# Substitutions in a minibinder against a bacterial J domain-containing protein

The target is a bacterial J domain-containing protein, and the sequence used here may be only one domain of it.

Target sequence: MYKWFTGIKTIEELRQRYRELLKKYHPDNEGGSIEITQEINAEYDRLFDVLSKEQHKDEETPKYDYQAENDAFKAVLNTIISYNMEIELIGNWIWCFDGFAYKDRLKELGFKFAPKKKAWTWHFGDYVRYSKGEITLDEIRQKYGSKKVGSKSKQYAIS

The binder is a helical minibinder of 63 residues.

Starting design: SIEEAGFTDDDLVYLYELVLQYSTEKTPEGQIAFLRDAMPDATDDEVRIIYFASRAAYRRRYQ

The site on the target comprises Phe100, Ala101, Pro115 and Lys116 in loops, Phe113, Lys118 and Trp120 in strands, and the helical residues Lys103, Asp104 and Lys107. It thus combines nonpolar rings with a mostly positive set of charges. Below, residues numbered 98 or higher belong to the target, and all others to the binder.

All structures and binding changes are a model's computed assessment of each variant, not measurements. Each variant is made from, and compared with, the best design so far, called the current lead. Initially this is the starting design.

## Helix 2 and the surface around target Phe100

Variant 1 combines Val19 to Leu, Ala38 to Leu and Met39 to Phe, and predicted binding is essentially unchanged. Position 19 in helix 1 has no stable target contact with either side chain. In helix 2, Ala38 rests against target Phe100, and the longer leucine also reaches Phe113 and Trp120. In the following loop, Phe39 lies against Pro115, as the methionine does. The binder shifts on the site, and target Lys116 gains a backbone hydrogen bond with Gly6 and a salt bridge with Asp11. These added contacts bring no net benefit, and the starting design remains the current lead.

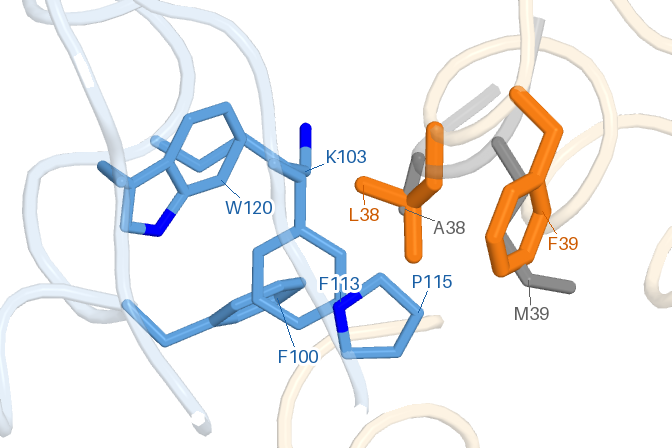
Ala38 to Leu and Met39 to Phe, with old side chains in gray, new ones in orange, and target Phe100, Lys103, Phe113, Pro115 and Trp120 in blue. Throughout, dashed lines are the polar contacts of just the one model drawn; only those that persist from model to model count as bonds in the text.

Variant 2 carries Phe7 to Glu, Tyr22 to Met and Ala38 to Leu, and it ranks lower. In the current lead, Phe7 sits in the loop before helix 1, against target Pro115 and Lys116, while Tyr22 in helix 1 covers Phe100 and Ala101. The variant cannot be placed reliably, so its contacts are unknown. Losing both aromatic rings plausibly costs nonpolar packing, although the added bulk at position 38 may also contribute.

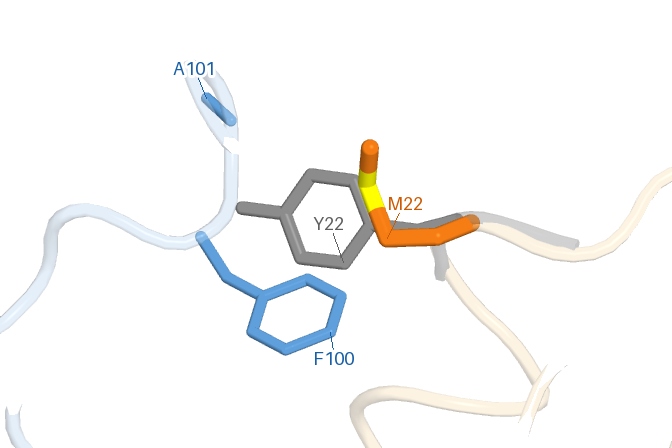
Tyr22 to Met beside target Phe100 and Ala101, with the variant superimposed on the earlier design's pose.

## Helix 3 and the loops at the rim

Variant 3 changes only Val47 to Phe, and predicted binding is improved. Neither side chain at this helix 3 position makes a lasting contact with the target, but binder Met39 now meets target Phe113 as well as Pro115. The effect therefore appears indirect, perhaps because the larger ring adjusts packing within the binder. This variant becomes the current lead.

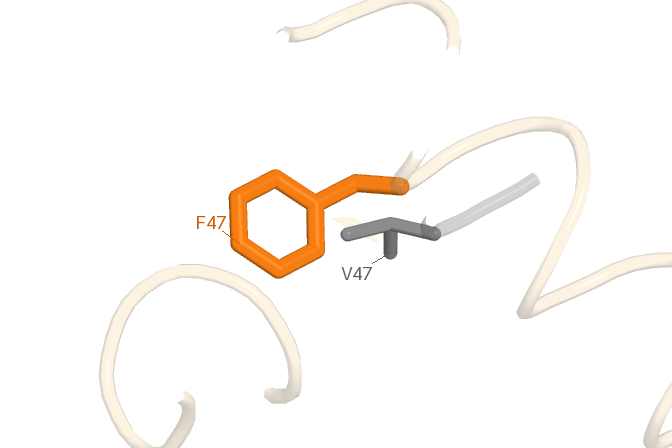
Val47 to Phe, with no target residue near enough to be drawn.

Variant 4 pairs Ala5 to Leu with Ala42 to Tyr, and computed binding goes up sharply. Both positions lie in loops. Residue 5 keeps its backbone hydrogen bond to target Lys116, and Tyr42 grazes Pro115 and Lys116, where the alanine has no consistent contact. Such small differences do not explain so large a gain, and neither substitution can be credited alone. Both are carried forward with Phe47.

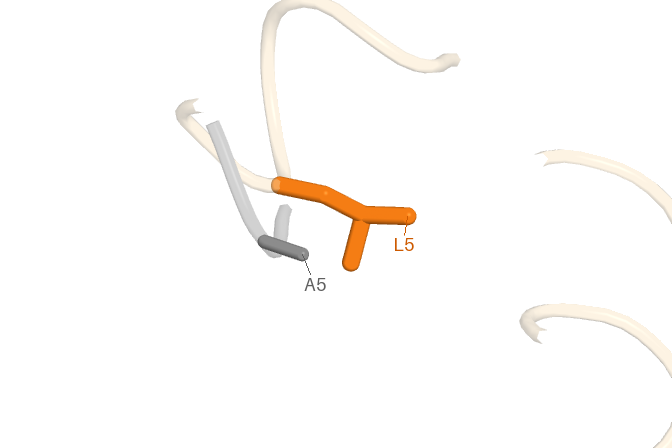
Ala5 to Leu, shown without target residues because none is close enough to draw.

## The charged patch at target Lys103 and Lys107

Variant 5, Asp37 to Arg, is predicted to impair binding severely. From helix 2, Asp37 forms salt bridges with target Lys103 and Lys107 and a backbone hydrogen bond to Lys107, while lying close to the like-charged Asp104. No dependable bound structure emerges with arginine. A positive charge might suit Asp104, but it would face the lysines too, and trading their attraction for repulsion probably dominates. Asp37 is retained.

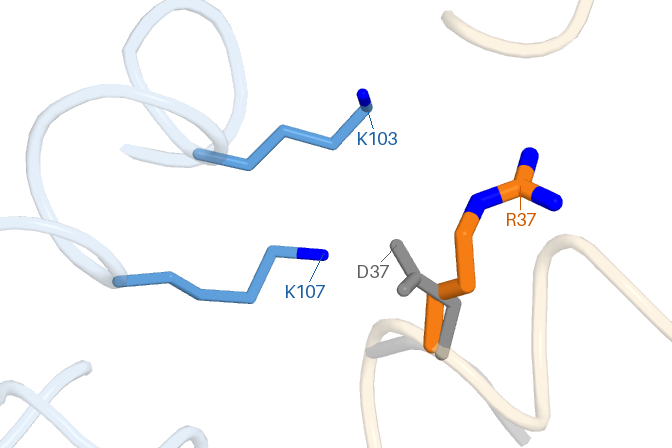
Asp37 to Arg, with target Lys103 and Lys107.

## The stretch from target Phe113 to Lys118

Variant 6 introduces Gly6 to Tyr, Phe7 to Met and Met39 to Leu, and it ranks far lower. Leu39 preserves the contacts with target Phe113 and Pro115, whereas Met7 loses the phenylalanine's contact with Pro115 and only brushes Lys116. Position 6 goes from a faint contact with Lys116 to a backbone hydrogen bond, Leu5 loses its own bond to that lysine, and Asp11 gains a salt bridge to it. Poorer packing at position 7 is a plausible cause, though the other substitutions cannot be excluded.

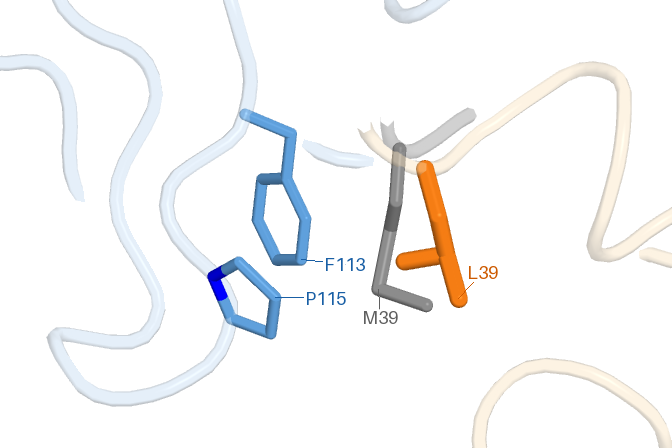
Met39 to Leu, with target Phe113 and Pro115.

With Tyr14 to Ser, Leu18 to Tyr and Phe34 to Ala in variant 7, predicted binding is greatly reduced. In the current lead, helix 1 sets Tyr14 against target Phe113 and Lys118, and Leu18 against Phe100 and Phe113. Phe34 meets Phe100 from helix 2. The variant's position on the target is uncertain. Serine and alanine remove large packing surfaces, and tyrosine may crowd the space that leucine fills, so any of the three could disrupt this nonpolar cluster.

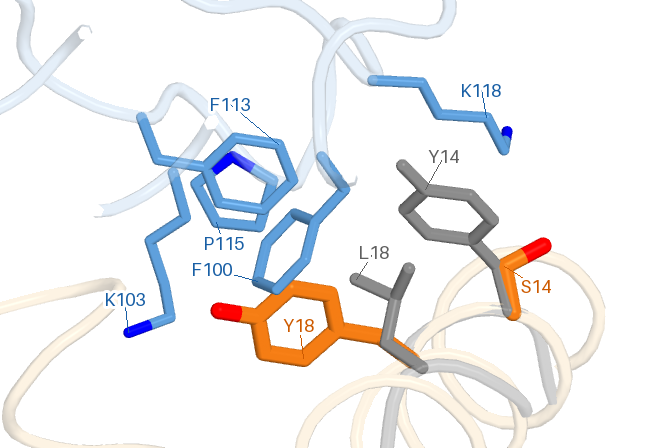
Leu18 to Tyr and Tyr14 to Ser, overlaid on the earlier design's pose, with target Phe100, Lys103, Phe113, Pro115 and Lys118.

Variant 8 makes the single substitution Phe7 to Gln, and computed binding goes down steeply. Glutamine gives up the contact with target Pro115 and only just reaches Lys116. Binder Leu5 now leans on Pro115 but loses its backbone hydrogen bond to Lys116. Asp11 pairs with Lys116 and Phe34 gains contact with Lys103, yet these additions do not compensate. This variant isolates position 7, and suggests that a flat, nonpolar ring fits the proline and the lysine's hydrocarbon stem much better than a flexible amide does.

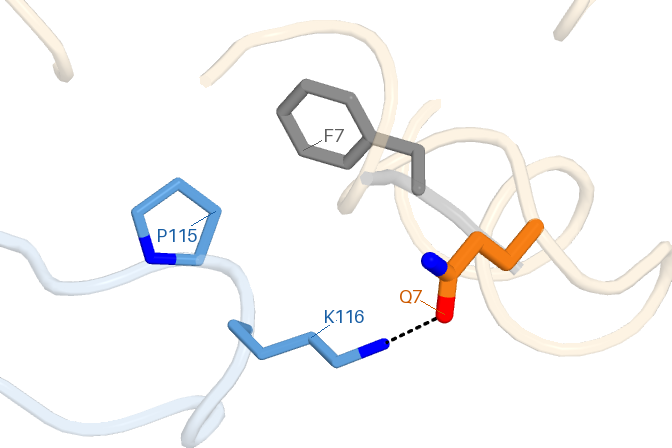
Phe7 to Gln, with target Pro115 and Lys116.

Variant 9 combines Phe7 to Ile with Tyr14 to Arg and ranks far below the current lead. Its binding mode is unresolved, so any explanation rests on the old contacts. Isoleucine is nonpolar but lacks the broad face that Phe7 presents to target Pro115. Arginine removes the ring beside Phe113 and would bring positive charge near Lys118. Either change, or both, could be responsible.

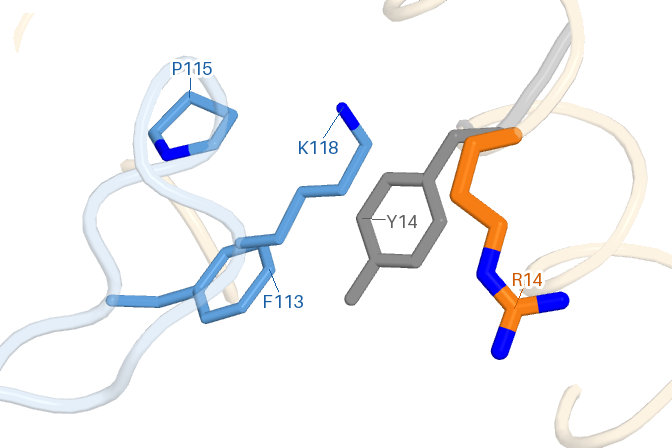
Tyr14 to Arg near target Phe113, Pro115 and Lys118, with the variant placed in the earlier design's pose.

Variant 10 brings together Lys26 to Arg, Met39 to Phe and Tyr58 to Gln, and is predicted to improve binding. Loop position 26 and helix 3 position 58 have no persistent target contact before or after. Phe39 touches the same target residues as the methionine, Phe113 and Pro115. A rigid aromatic side chain may fit those rings more closely, although this variant alone cannot assign the gain. All three substitutions enter the current lead.

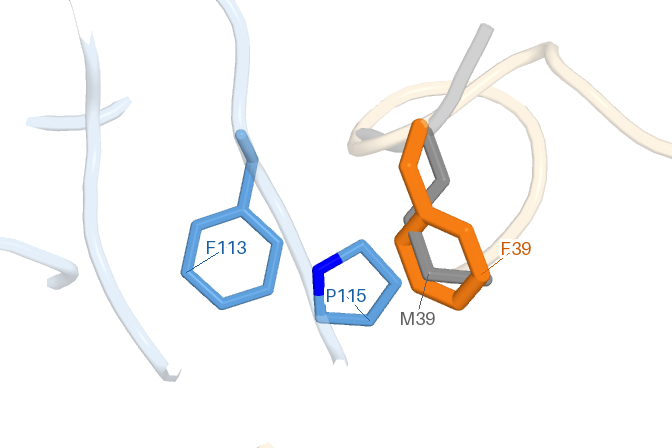
Met39 to Phe, with target Phe113 and Pro115.

## The target-facing side of helix 1

Variant 11 carries Tyr14 to His, Leu18 to Arg and Tyr22 to Phe, and predicted binding is strongly reduced. The model gives no trustworthy arrangement for this complex. Arginine at position 18 is the most drastic change, since it would put a charge where leucine lies against target Phe100 and Phe113. The smaller, more polar ring at position 14 and the missing hydroxyl at position 22 may matter as well.

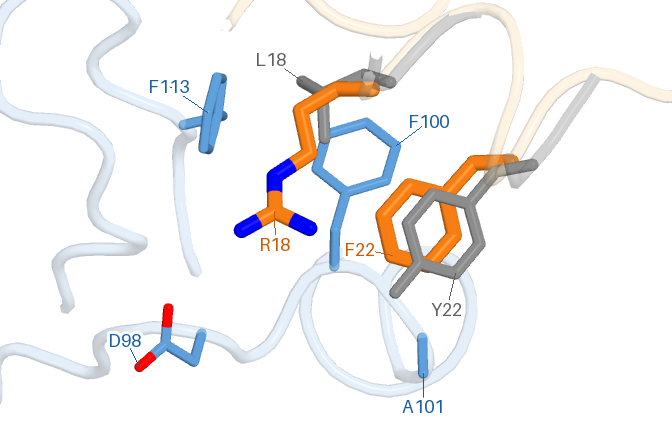
Leu18 to Arg and Tyr22 to Phe, superimposed on the earlier design's pose, with target Asp98, Phe100, Ala101 and Phe113.

In variant 12, Leu15 to Val and Tyr22 to His send computed binding far down. Val15, like the leucine, makes only marginal contact with target Pro115, and His22 still lies against Phe100 and Ala101. Elsewhere in helix 1, Asp11 loses the salt bridge that it forms with target Lys118 in the current lead. That loss and histidine's smaller nonpolar surface may contribute, but the largely preserved contacts do not fully account for the size of the drop.

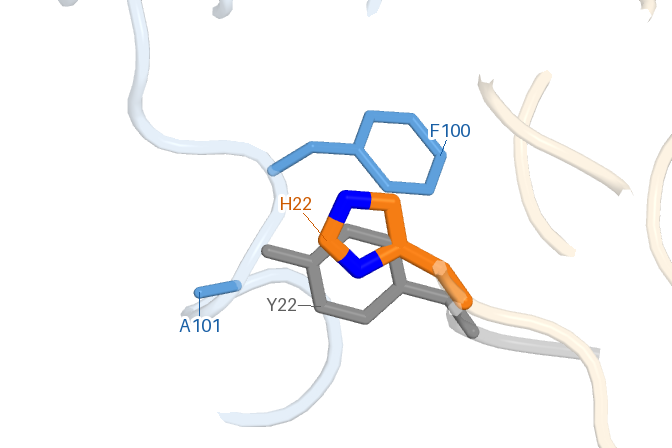
Tyr22 to His, with target Phe100 and Ala101.

## Helix 2 and its adjoining loop

Variant 13 pairs Phe39 to Met with Pro40 to Glu, and predicted binding is reduced. Methionine keeps the contacts with target Phe113 and Pro115. Pro40 has no regular partner on the target, and the glutamate only skims Lys112, without a salt bridge. The cost could come from losing the aromatic ring or from loosening a loop that proline restrains.

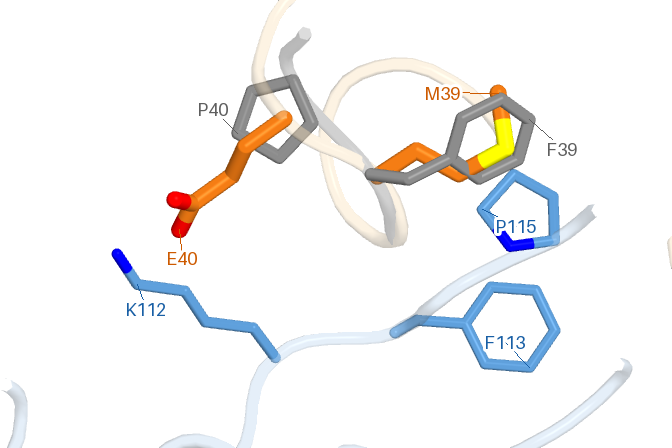
Phe39 to Met and Pro40 to Glu, with target Lys112, Phe113 and Pro115.

Variant 14 contains Phe39 to Met alone and ranks lower than the current lead. The target partners remain Phe113 and Pro115, so the difference presumably lies in how well each side chain fits them. Because Arg26 and Gln58 are still present, the comparison isolates a preference for phenylalanine over methionine and supports a role for Phe39 in the gain of variant 10.

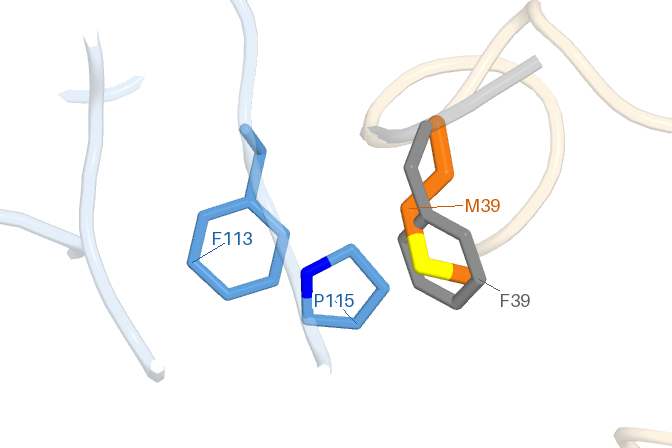
Phe39 to Met, with target Phe113 and Pro115.

Variant 15, Phe34 to Tyr with Tyr42 to Gln, is predicted to impair binding greatly. Tyr34 stays against target Phe100 and also reaches Lys103, while Gln42 loses the tyrosine's light contact with Lys116. These modest changes leave the large effect unexplained. The new hydroxyl may be poorly accommodated, or Tyr42 may support the shape of its loop. The latter would agree with variant 4, but neither variant separates position 42 from the accompanying substitution.

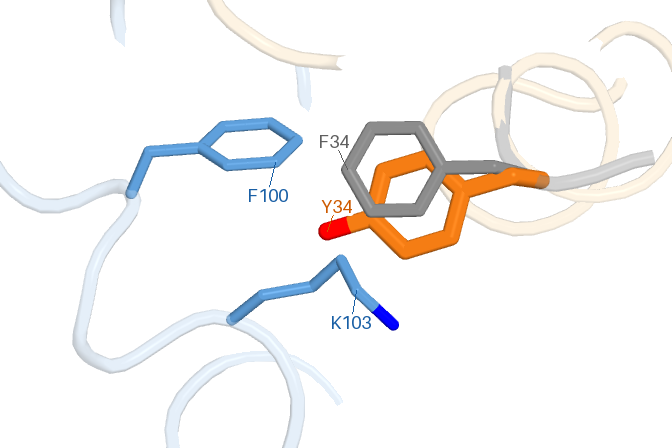
Phe34 to Tyr, with target Phe100 and Lys103.

Variant 16 changes only Ala38 to Leu, and computed binding goes down. Leucine keeps the contact with target Phe100 and adds Trp120, but neighbouring Asp37 loses its salt bridge to Lys103 and no longer lies near Asp104. The bulkier residue appears to buy nonpolar contact at the expense of the adjacent charge pairing. In variant 1, a benefit from Phe39 may have offset a cost from Leu38, although the background and pose differ there.

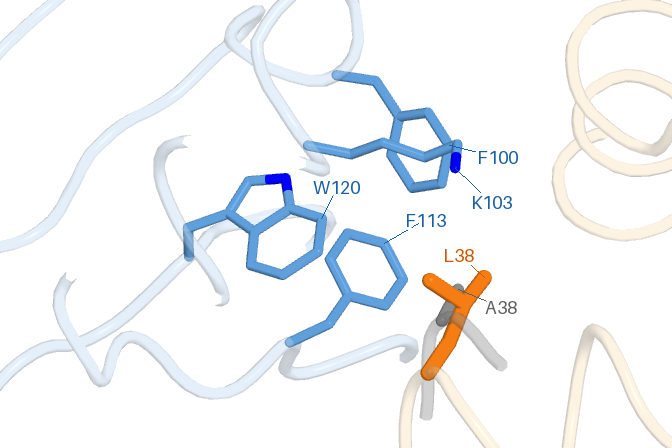
Ala38 to Leu, with target Phe100, Lys103, Phe113 and Trp120.

## The complete interface

Variant 10 is the best design overall. It ranks far higher than the starting design, and its interface is predicted with confidence. It carries Ala5 to Leu, Lys26 to Arg, Met39 to Phe, Ala42 to Tyr, Val47 to Phe and Tyr58 to Gln.

Final design: SIEELGFTDDDLVYLYELVLQYSTERTPEGQIAFLRDAFPDYTDDEFRIIYFASRAAQRRRYQ

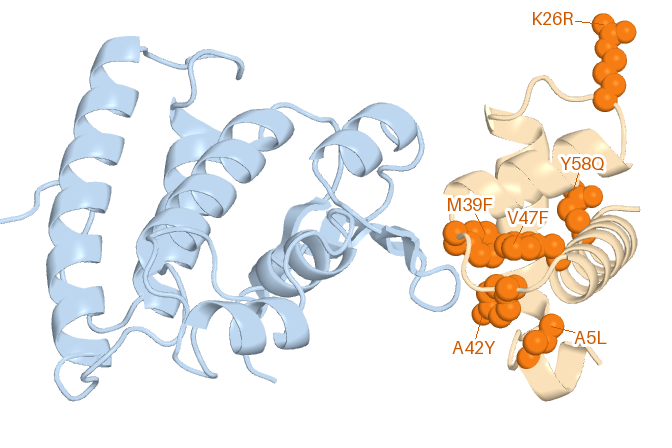
The final complex, with the target in pale blue, the binder in pale orange, and side chains that differ from the start as orange spheres.

The predictions favor a binder that covers the target's rings with a largely aromatic surface. The clearest evidence is for phenylalanine at position 7, against target Pro115 and Lys116, and at position 39, against Phe113 and Pro115. Tyr14, Leu18, Tyr22 and Phe34 complete the cover over Phe100 and Phe113, though their support comes only from combined substitutions. Away from the centre, Phe47 is favored, apparently indirectly, as are Leu5 and Tyr42 taken together.

Beside the nonpolar patch, the predictions favor aspartate at position 37, facing target Lys103 and Lys107, with a small residue at position 38. Asp11 pairs with Lys118 and the backbone of Leu5 bonds to Lys116, although neither interaction is tested separately. The changes to avoid are a positive charge at position 37, extra bulk at position 38, and replacement of the central packing residues with smaller, more polar or charged ones. Additional contacts do not by themselves raise predicted binding, particularly when they displace existing ring packing or charge pairs.